The target is a type II toxin-antitoxin system VapC family toxin from Spirochaetaceae.

Target sequence: MKYLFDTDSISTLLRSRPPRGLVDRISSVPASDQFISTITILEITYGAYKSPIPHKYLDFLERVVLPRVRVLDFDETAARMAGRIRADREREGRPIAPFDLQIAGIARANGCIVVTGNTRHFEGIAGLETENWIR

Starting minibinder sequence: MKKKKSKKKDKKSSKEDLEIAFEIFGAALDAADEFLALGKKKGGKKLLEKFFDAIYEKYTKGNLKSSDPLVRNMAEFAFAVLEYLKKKLKKLSK

A model of the two together, with the target as the first chain:
Amino acid sequence: MKYLFDTDSISTLLRSRPPRGLVDRISSVPASDQFISTITILEITYGAYKSPIPHKYLDFLERVVLPRVRVLDFDETAARMAGRIRADREREGRPIAPFDLQIAGIARANGCIVVTGNTRHFEGIAGLETENWIR
Amino acid sequence: MKKKKSKKKDKKSSKEDLEIAFEIFGAALDAADEFLALGKKKGGKKLLEKFFDAIYEKYTKGNLKSSDPLVRNMAEFAFAVLEYLKKKLKKLSK
Repeated sequence: MKYLFDTDSISTLLRSRPPRGLVDRISSVPASDQFISTITILEITYGAYKSPIPHKYLDFLERVVLPRVRVLDFDETAARMAGRIRADREREGRPIAPFDLQIAGIARANGCIVVTGNTRHFEGIAGLETENWIR
Repeated sequence: MKKKKSKKKDKKSSKEDLEIAFEIFGAALDAADEFLALGKKKGGKKLLEKFFDAIYEKYTKGNLKSSDPLVRNMAEFAFAVLEYLKKKLKKLSK
């Protein structure tokens, strides 16, 4: 199974000692099945350049995350799927936040389960599964 | 031909090594948080110097040579953070 972390899930490793359940789940899944998106790189980089200690976040990406996980782009396939998801969600009266939309598109394009603490944000998107590893 | 197989050491860390790596990471984050809390307070500089040295000794020093690549990467991260914080601490005139 392929797993795509949303930004909040991977960033939980930055805020405090990671929850033991998160560490256990990360260790139980092969690193080749663990992914982040370029959206997460964007958000962590943004957070770094707002921080009084930017290297805390930049070195997290370089030394902790990128050596273990693979990066998925918001490419044309993901964008087409995101466009359809957005239209369907608006038709249902349930609009989806732009970064969540892009994550959903990437996950659909690559057959990934989204690892998120906000599973409700992704509810009802056809062909998309979520898991909460944070609890 | 038999020696080249040992170069595939960078696959997956054991669960214990993963836990150690995140403990090192968390200790470095604690150092940054304590610097922000105490760095400008009277007596804070001495307290922080002792705290940074304790983190280095407990989490960093021995792990810079770890055979596990993630533990080694985390120790290098912690060392870089501690060195950065020590430099900032020296620039505080109080």

All structures and changes in binding described here are computed predictions, not measurements.

Status of Leu29→Ile: predicted affinity greatly improved over the starting design. In the binder's first helix, Leu29 rests against target Leu14 and Lys56. Isoleucine keeps Lys56 and trades Leu14 for the neighboring target loop residues Arg15 and Ser16. The two side chains are equal in size, so branching closer to the backbone probably fits this loop better. The Ile29 variant becomes the working design.

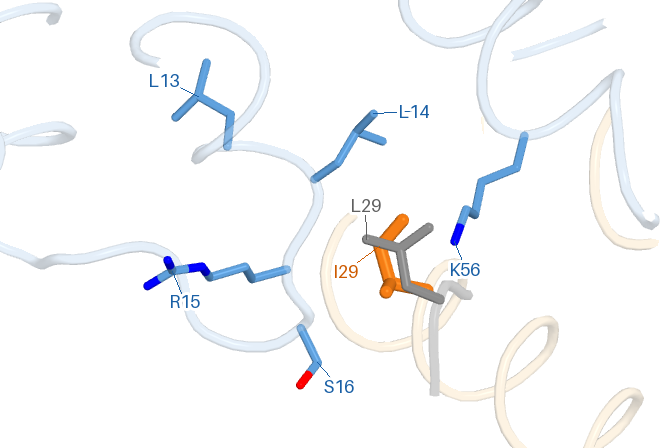
Leu29→Ile beside target Leu14, Arg15, Ser16 and Lys56, with the old side chain in gray, the new one in orange and target residues in blue. These views use one predicted model apiece and draw its polar contacts as dashes; the discussion ignores those that don't recur across predictions.

Following Tyr84→His, the target is predicted to be bound less well than by the working design. Tyr84, in the binder's third helix, lies across target Ile53, Pro54 and His55. Histidine keeps only His55 and adds a hydrogen bond to target Asp59. Elsewhere, binder Ile29 reaches target Leu14 and binder Lys88 hydrogen-bonds to the backbone of target Pro52, while binder Phe22 leaves target Pro18. The gains apparently do not repay the loss of tyrosine's broader surface. Tyr84 stays.

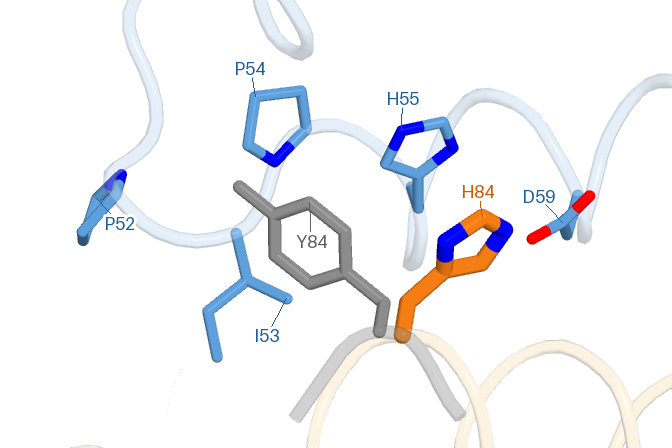
Tyr84→His with target Ile53, Pro54, His55 and Asp59.

Comment on Ile29→His: seems to hurt predicted binding badly. Histidine still meets target Ser16 and Lys56 and hydrogen-bonds to the backbone of Leu14, but gives up Arg15. Binder Phe77 gains target Lys56, while binder Phe25 loses target Val64. A flat, polar ring likely fills this space less well than a branched hydrocarbon. Ile29 is kept.

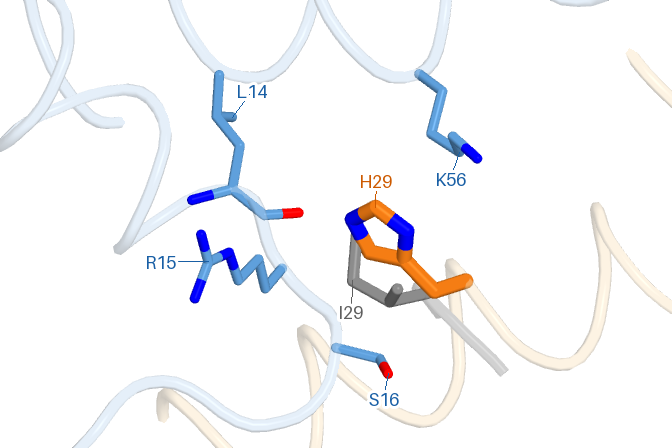
Ile29→His with target Leu14, Arg15, Ser16 and Lys56.

Status of Ala80→Arg: predicted affinity sharply diminished versus the working design. Ala80, in the binder's third helix, sits against target Asp59 and Arg63. With arginine, the binder cannot be placed reliably, so its new contacts are unknown. Crowding, or repulsion from Arg63, may outweigh any attraction to Asp59. The edit is dropped.

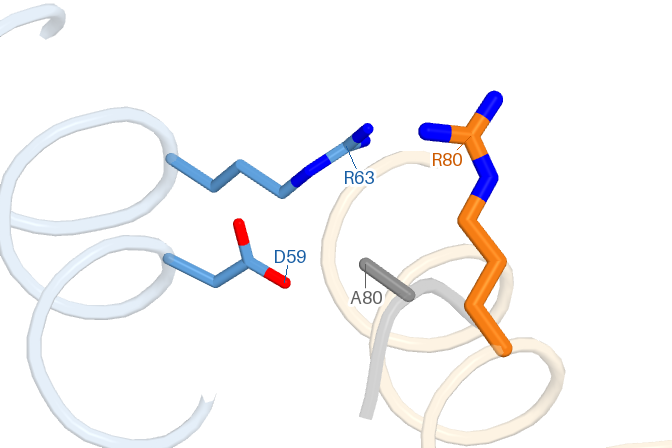
Ala80→Arg with target Asp59 and Arg63.

Following Glu76→Ser, the target is expected to be bound better than by the working design. Binder Glu76, on the third helix, forms a salt bridge with target Arg63 in the starting model but only grazes it in the working design. Serine makes a hydrogen bond to that arginine. A short polar group may hold this partner at less cost than a long, flexible one. Ser76 is carried forward.

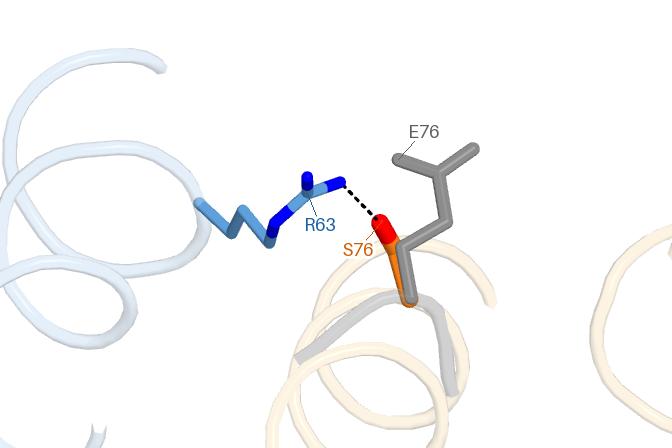
Glu76→Ser with target Arg63.

Comment on Met74→Phe: seems to do major harm to modelled binding. Met74, on the binder's third helix, makes a hydrophobic contact with target Val64, and the variant has no dependable docking arrangement. Phenylalanine is also hydrophobic, but its rigid ring may not fit where methionine can bend. Met74 remains.

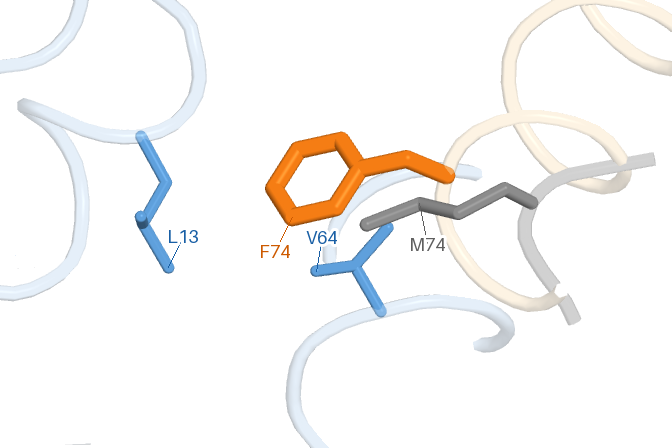
Met74→Phe with target Leu13 and Val64.

Status of Gly26→Asp: computed affinity far below that of the working design. Gly26, in the binder's first helix, just brushes target Ser16. With aspartate, the binder's position becomes uncertain. Glycine plausibly leaves room for the target loop, where a charged side chain would be crowded and partly cut off from water. Gly26 is kept.

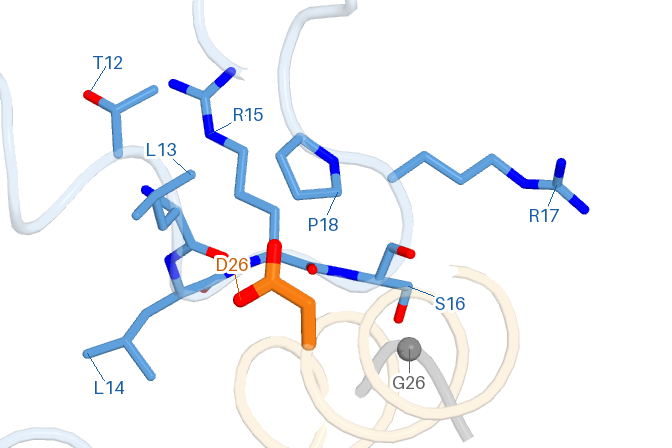
Gly26→Asp laid onto the earlier design's pose, with target residues Thr12 through Pro18.

Following Phe22→Leu and Val81→Leu together, the target is predicted to be bound better than by the working design. On the binder's first helix, Phe22 touches target Pro18 and Val23; leucine keeps Val23, and binder Phe25 takes up Pro18. On the third helix, Val81 only skims target His55 and Lys56, whereas leucine settles against Lys56. Binder Leu18 loses target Ser27, and binder Ala80 loses target Asp59. Trimming one side chain and lengthening the other may seat the helices better, though this design cannot divide the credit. Both edits enter the working design.

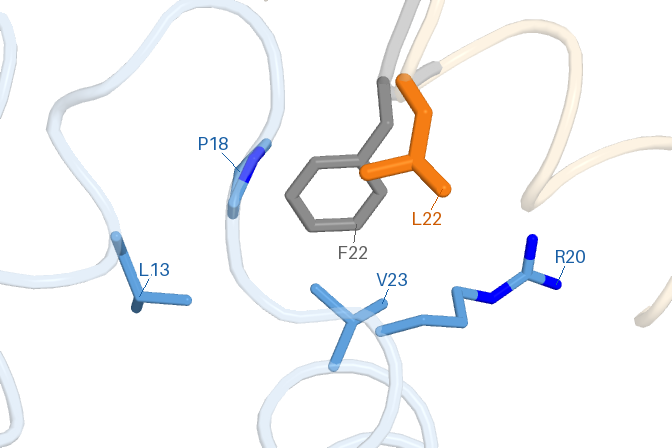
Phe22→Leu with target Leu13, Pro18, Arg20 and Val23.

Comment on Phe25→Leu: seems to weaken predicted binding severely. Phe25, on the binder's first helix, nestles among target Leu13, Leu14, Pro18, Phe60 and Val64. The leucine variant yields no trustworthy complex. Leucine preserves the nonpolar character but probably lacks the reach and flat surface to span this patch. Phe25 stays.

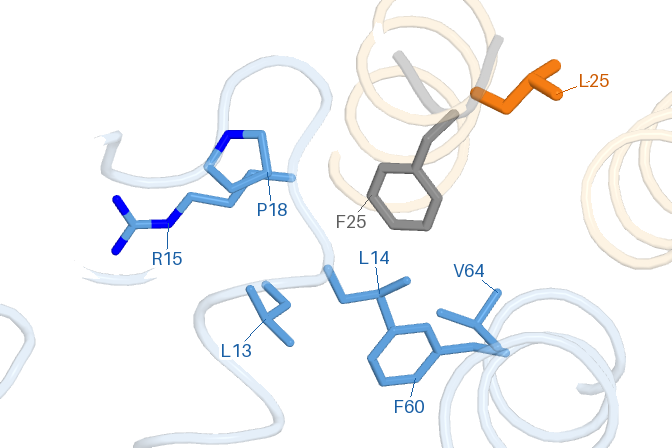
Phe25→Leu laid onto the earlier design's pose, with target Leu13, Leu14, Pro18, Phe60 and Val64.

Status of Phe25→Arg with Phe77→Tyr: predicted affinity greatly diminished versus the working design. Binder Phe25 occupies the hydrophobic patch, and Phe77, on the binder's third helix, adjoins it at target Asp59, Phe60 and Val64. Neither replacement can be located with confidence. Burying arginine's charge is a likely cause, but the edits are not separated here. Neither is kept.

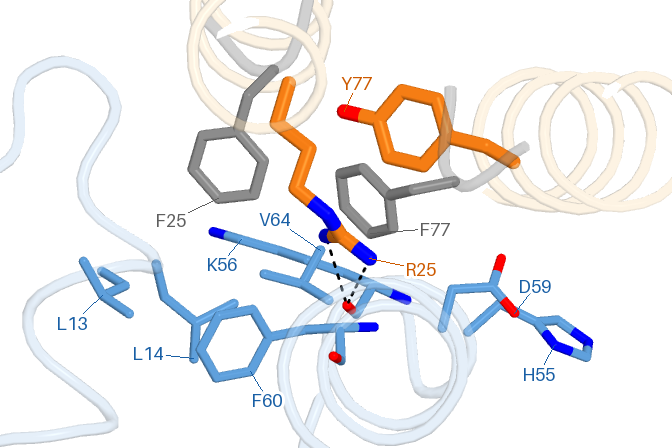
Phe25→Arg and Phe77→Tyr with target Leu13, Leu14, Asp59, Phe60 and Val64.

Following Leu22→Tyr, the target is expected to be bound far more weakly than by the working design. Binder Leu22 touches target Val23, and tyrosine extends to target Pro18 and Arg20 as well. The added contacts do not explain the decline; perhaps a bulky ring interferes with how the first helix seats. Leu22 is retained.

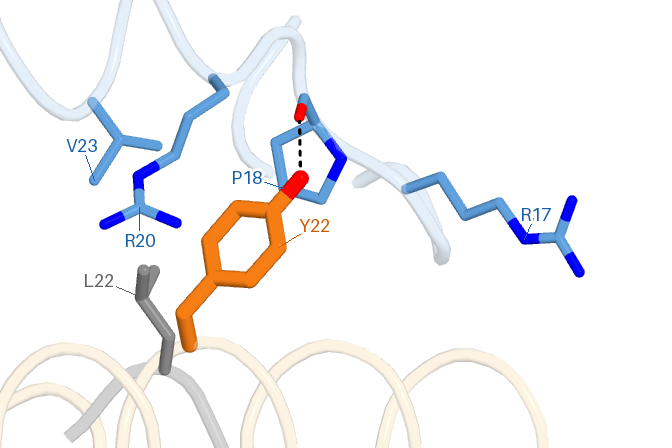
Leu22→Tyr with target Pro18, Arg20 and Val23.

Comment on Ala32→Pro: seems very damaging to computed binding. Ala32, in the binder's first helix, makes only glancing contact with target Ile53 and Lys56, and the proline variant has no reliable placement. Proline lacks the backbone hydrogen that helical bonding needs, so it may distort the helix or simply fit poorly in a narrow gap. Ala32 stays.

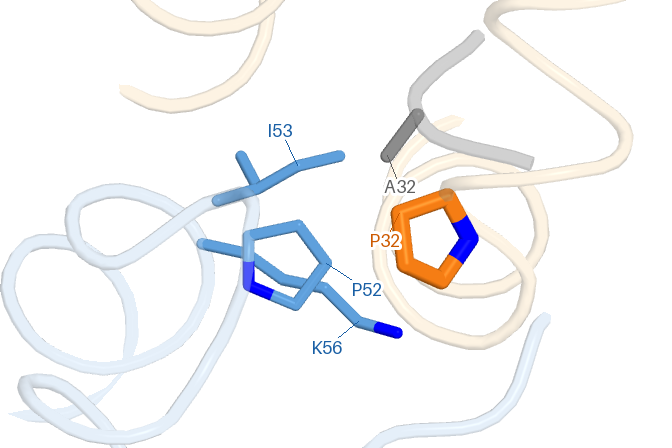
Ala32→Pro laid onto the earlier design's pose, with target Pro52, Ile53 and Lys56.

Status of Leu47→Ala with Phe77→Tyr: predicted affinity roughly retained from the working design. Position 47, in the binder's second helix, has no consistent contact with the target before or after. Tyr77 preserves phenylalanine's contacts with target Asp59, Phe60 and Val64 and adds a hydrogen bond to the backbone of target Lys56, while binder Phe25 loses target Val64. Tyrosine appears tolerated, at least in this pairing, which points toward Phe25→Arg as the problem in the earlier pair. The working design is unchanged.

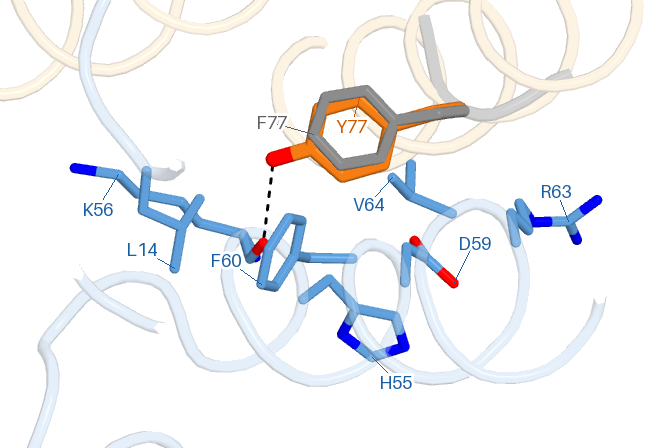
Phe77→Tyr with target Lys56, Asp59, Phe60 and Val64.

Following Ile29→Ala, the target is predicted to be bound much less well than by the working design. Binder Ile29 now touches target Leu14, Arg15, Ser16 and Lys56, of which alanine reaches only Ser16. Binder Phe25 also loses target Val64, and binder Phe35 loses target Ile53. A methyl group seems too small to fill the space, and the loosening appears to spread along the helix. Ile29 remains.

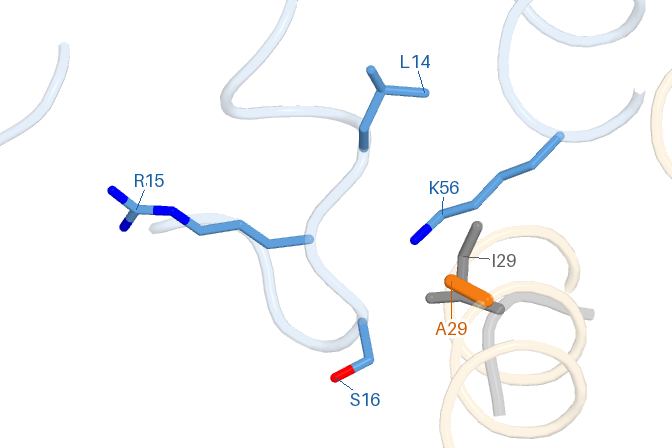
Ile29→Ala with target Leu14, Arg15, Ser16 and Lys56.

Comment on Leu22→Phe: seems to hurt modelled binding greatly. This restores the binder's original residue while keeping Leu81. Either side chain touches target Val23, but with phenylalanine, binder Glu19 loses its salt bridge to target Arg20 and binder Phe25 loses target Pro18. Leu22 therefore matters in its own right in this background. Taken with the tyrosine result, this suggests that an aromatic ring here hinders its neighbors' fit. Leu22 stays.

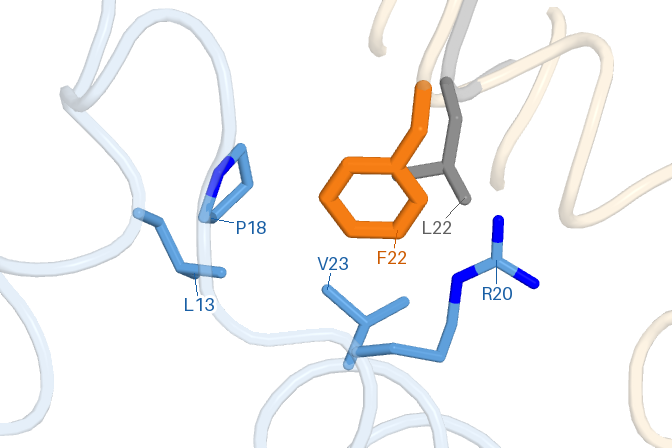
Leu22→Phe with target Leu13, Pro18, Arg20 and Val23.

Status of Phe77→Met: computed affinity much diminished versus the working design. Methionine keeps the ring's contacts with target Asp59, Phe60 and Val64 and adds Arg63. Binder Leu81 gains target His55, while binder Phe25 loses target Val64. That same loss accompanies the tolerated Tyr77 design, so the contacts alone do not account for the drop. The rigid face of an aromatic ring may be what counts. Phe77 is kept.

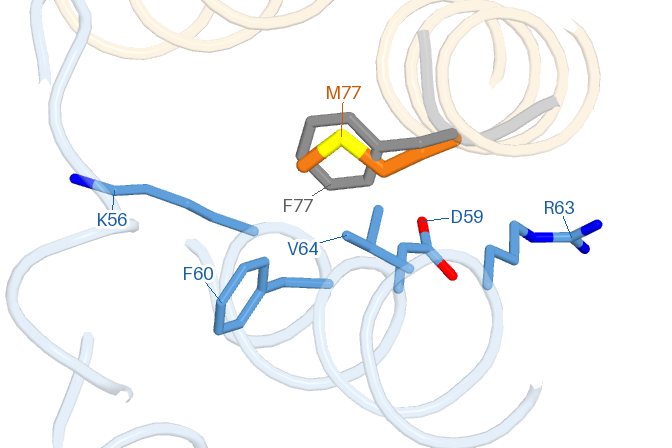
Phe77→Met with target Asp59, Phe60, Arg63 and Val64.

Following Phe77→Asp, the target is expected to be bound far worse than by the working design. The variant's arrangement on the target is too uncertain to assign contacts. Aspartate removes the ring that covers target Phe60 and Val64 and would put a negative charge near target Asp59, both plausible penalties. The edit is dropped.

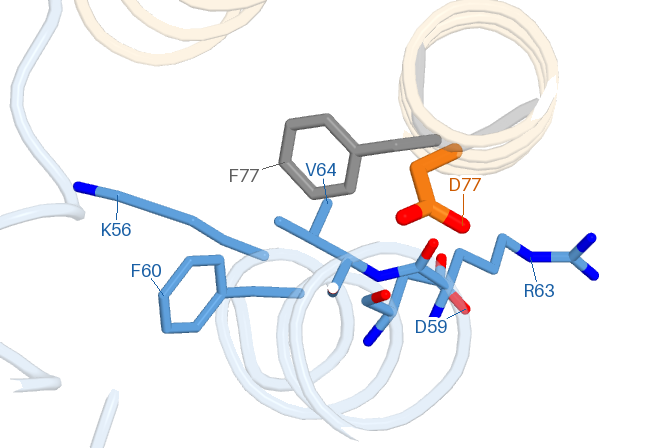
Phe77→Asp laid onto the earlier design's pose, with target Asp59, Phe60 and Val64.

Comment on Lys88→Trp: seems to hurt predicted binding. Lys88, on the binder's third helix, hydrogen-bonds to the backbone of target Pro52. Tryptophan replaces that bond with nonpolar contact against target Pro52 and Ile53. This loop may be better served by a flexible hydrogen-bond donor than by added bulk. Lys88 remains.

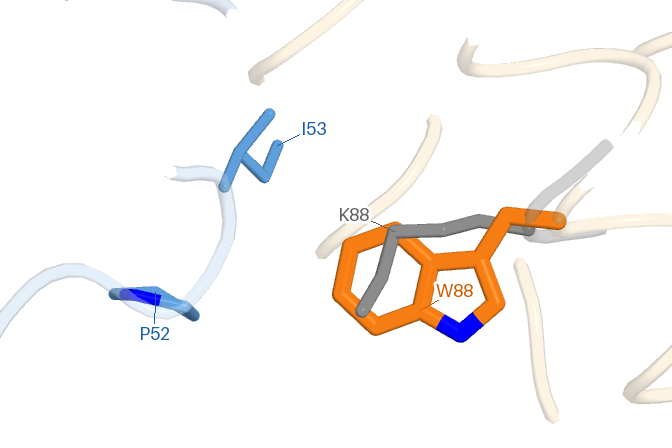
Lys88→Trp with target Pro52 and Ile53.

Status of Ala32→Gln: predicted affinity steeply diminished versus the working design. Binder Ala32 lightly touches target Ile53 and Lys56, and with glutamine no convincing complex emerges. Glutamine is comfortable in helices, so helix disruption is unlikely to explain both this result and the proline one. Limited room at this position would fit both. Ala32 is kept.

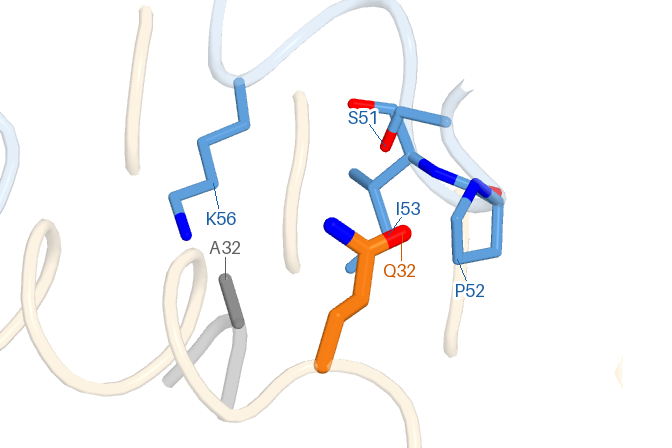
Ala32→Gln laid onto the earlier design's pose, with target Ser51, Pro52, Ile53 and Lys56.

The best design overall carries Phe22→Leu, Leu29→Ile, Glu76→Ser and Val81→Leu. It is predicted to bind far better than the starting design, and its interface is modelled with confidence.

Final sequence: MKKKKSKKKDKKSSKEDLEIALEIFGAAIDAADEFLALGKKKGGKKLLEKFFDAIYEKYTKGNLKSSDPLVRNMASFAFALLEYLKKKLKKLSK

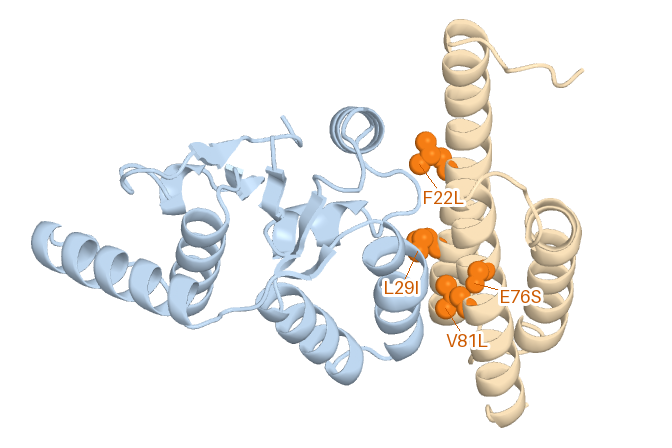
The final complex, with the target in pale blue, the binder in pale orange and side chains that differ from the start as orange spheres.

Against this target, the predictions favor a closely fitted hydrophobic face built from the binder's first and third helices. At its center, binder Phe25 spans the patch formed by target Leu13, Leu14, Pro18, Phe60 and Val64. Beside it, binder position 77 favors an aromatic ring, phenylalanine or apparently tyrosine. Isoleucine suits position 29, between the target's Leu14–Ser16 loop and Lys56, better than leucine, histidine or alanine. Leucine is preferred at position 22, against target Val23, and flexible methionine at 74, against target Val64.

Around that center, the models favor binder Ser76 bonded to target Arg63, binder Tyr84 across target Ile53 and His55, and binder Lys88 bonded to the backbone of target Pro52. Binder Leu81 meets target Lys56, although its separate benefit is not established. The final model also pairs binder Glu19 with target Arg20 and binder Asp30 with target Ser16, and gathers binder Phe35, Leu36 and Leu85 around target Ile53, but no edit tests those positions.

The predictions argue against replacing the binder's small Gly26, Ala32 and Ala80 with larger or charged residues, and against proline at 32. They also disfavor aromatic rings at 22, 74 and 88, smaller side chains at 25, 29 and 84, and charge in the hydrophobic center. An extra contact or hydrogen bond does not by itself improve predicted binding; the side chain also has to fit its space and let its neighbors keep their contacts.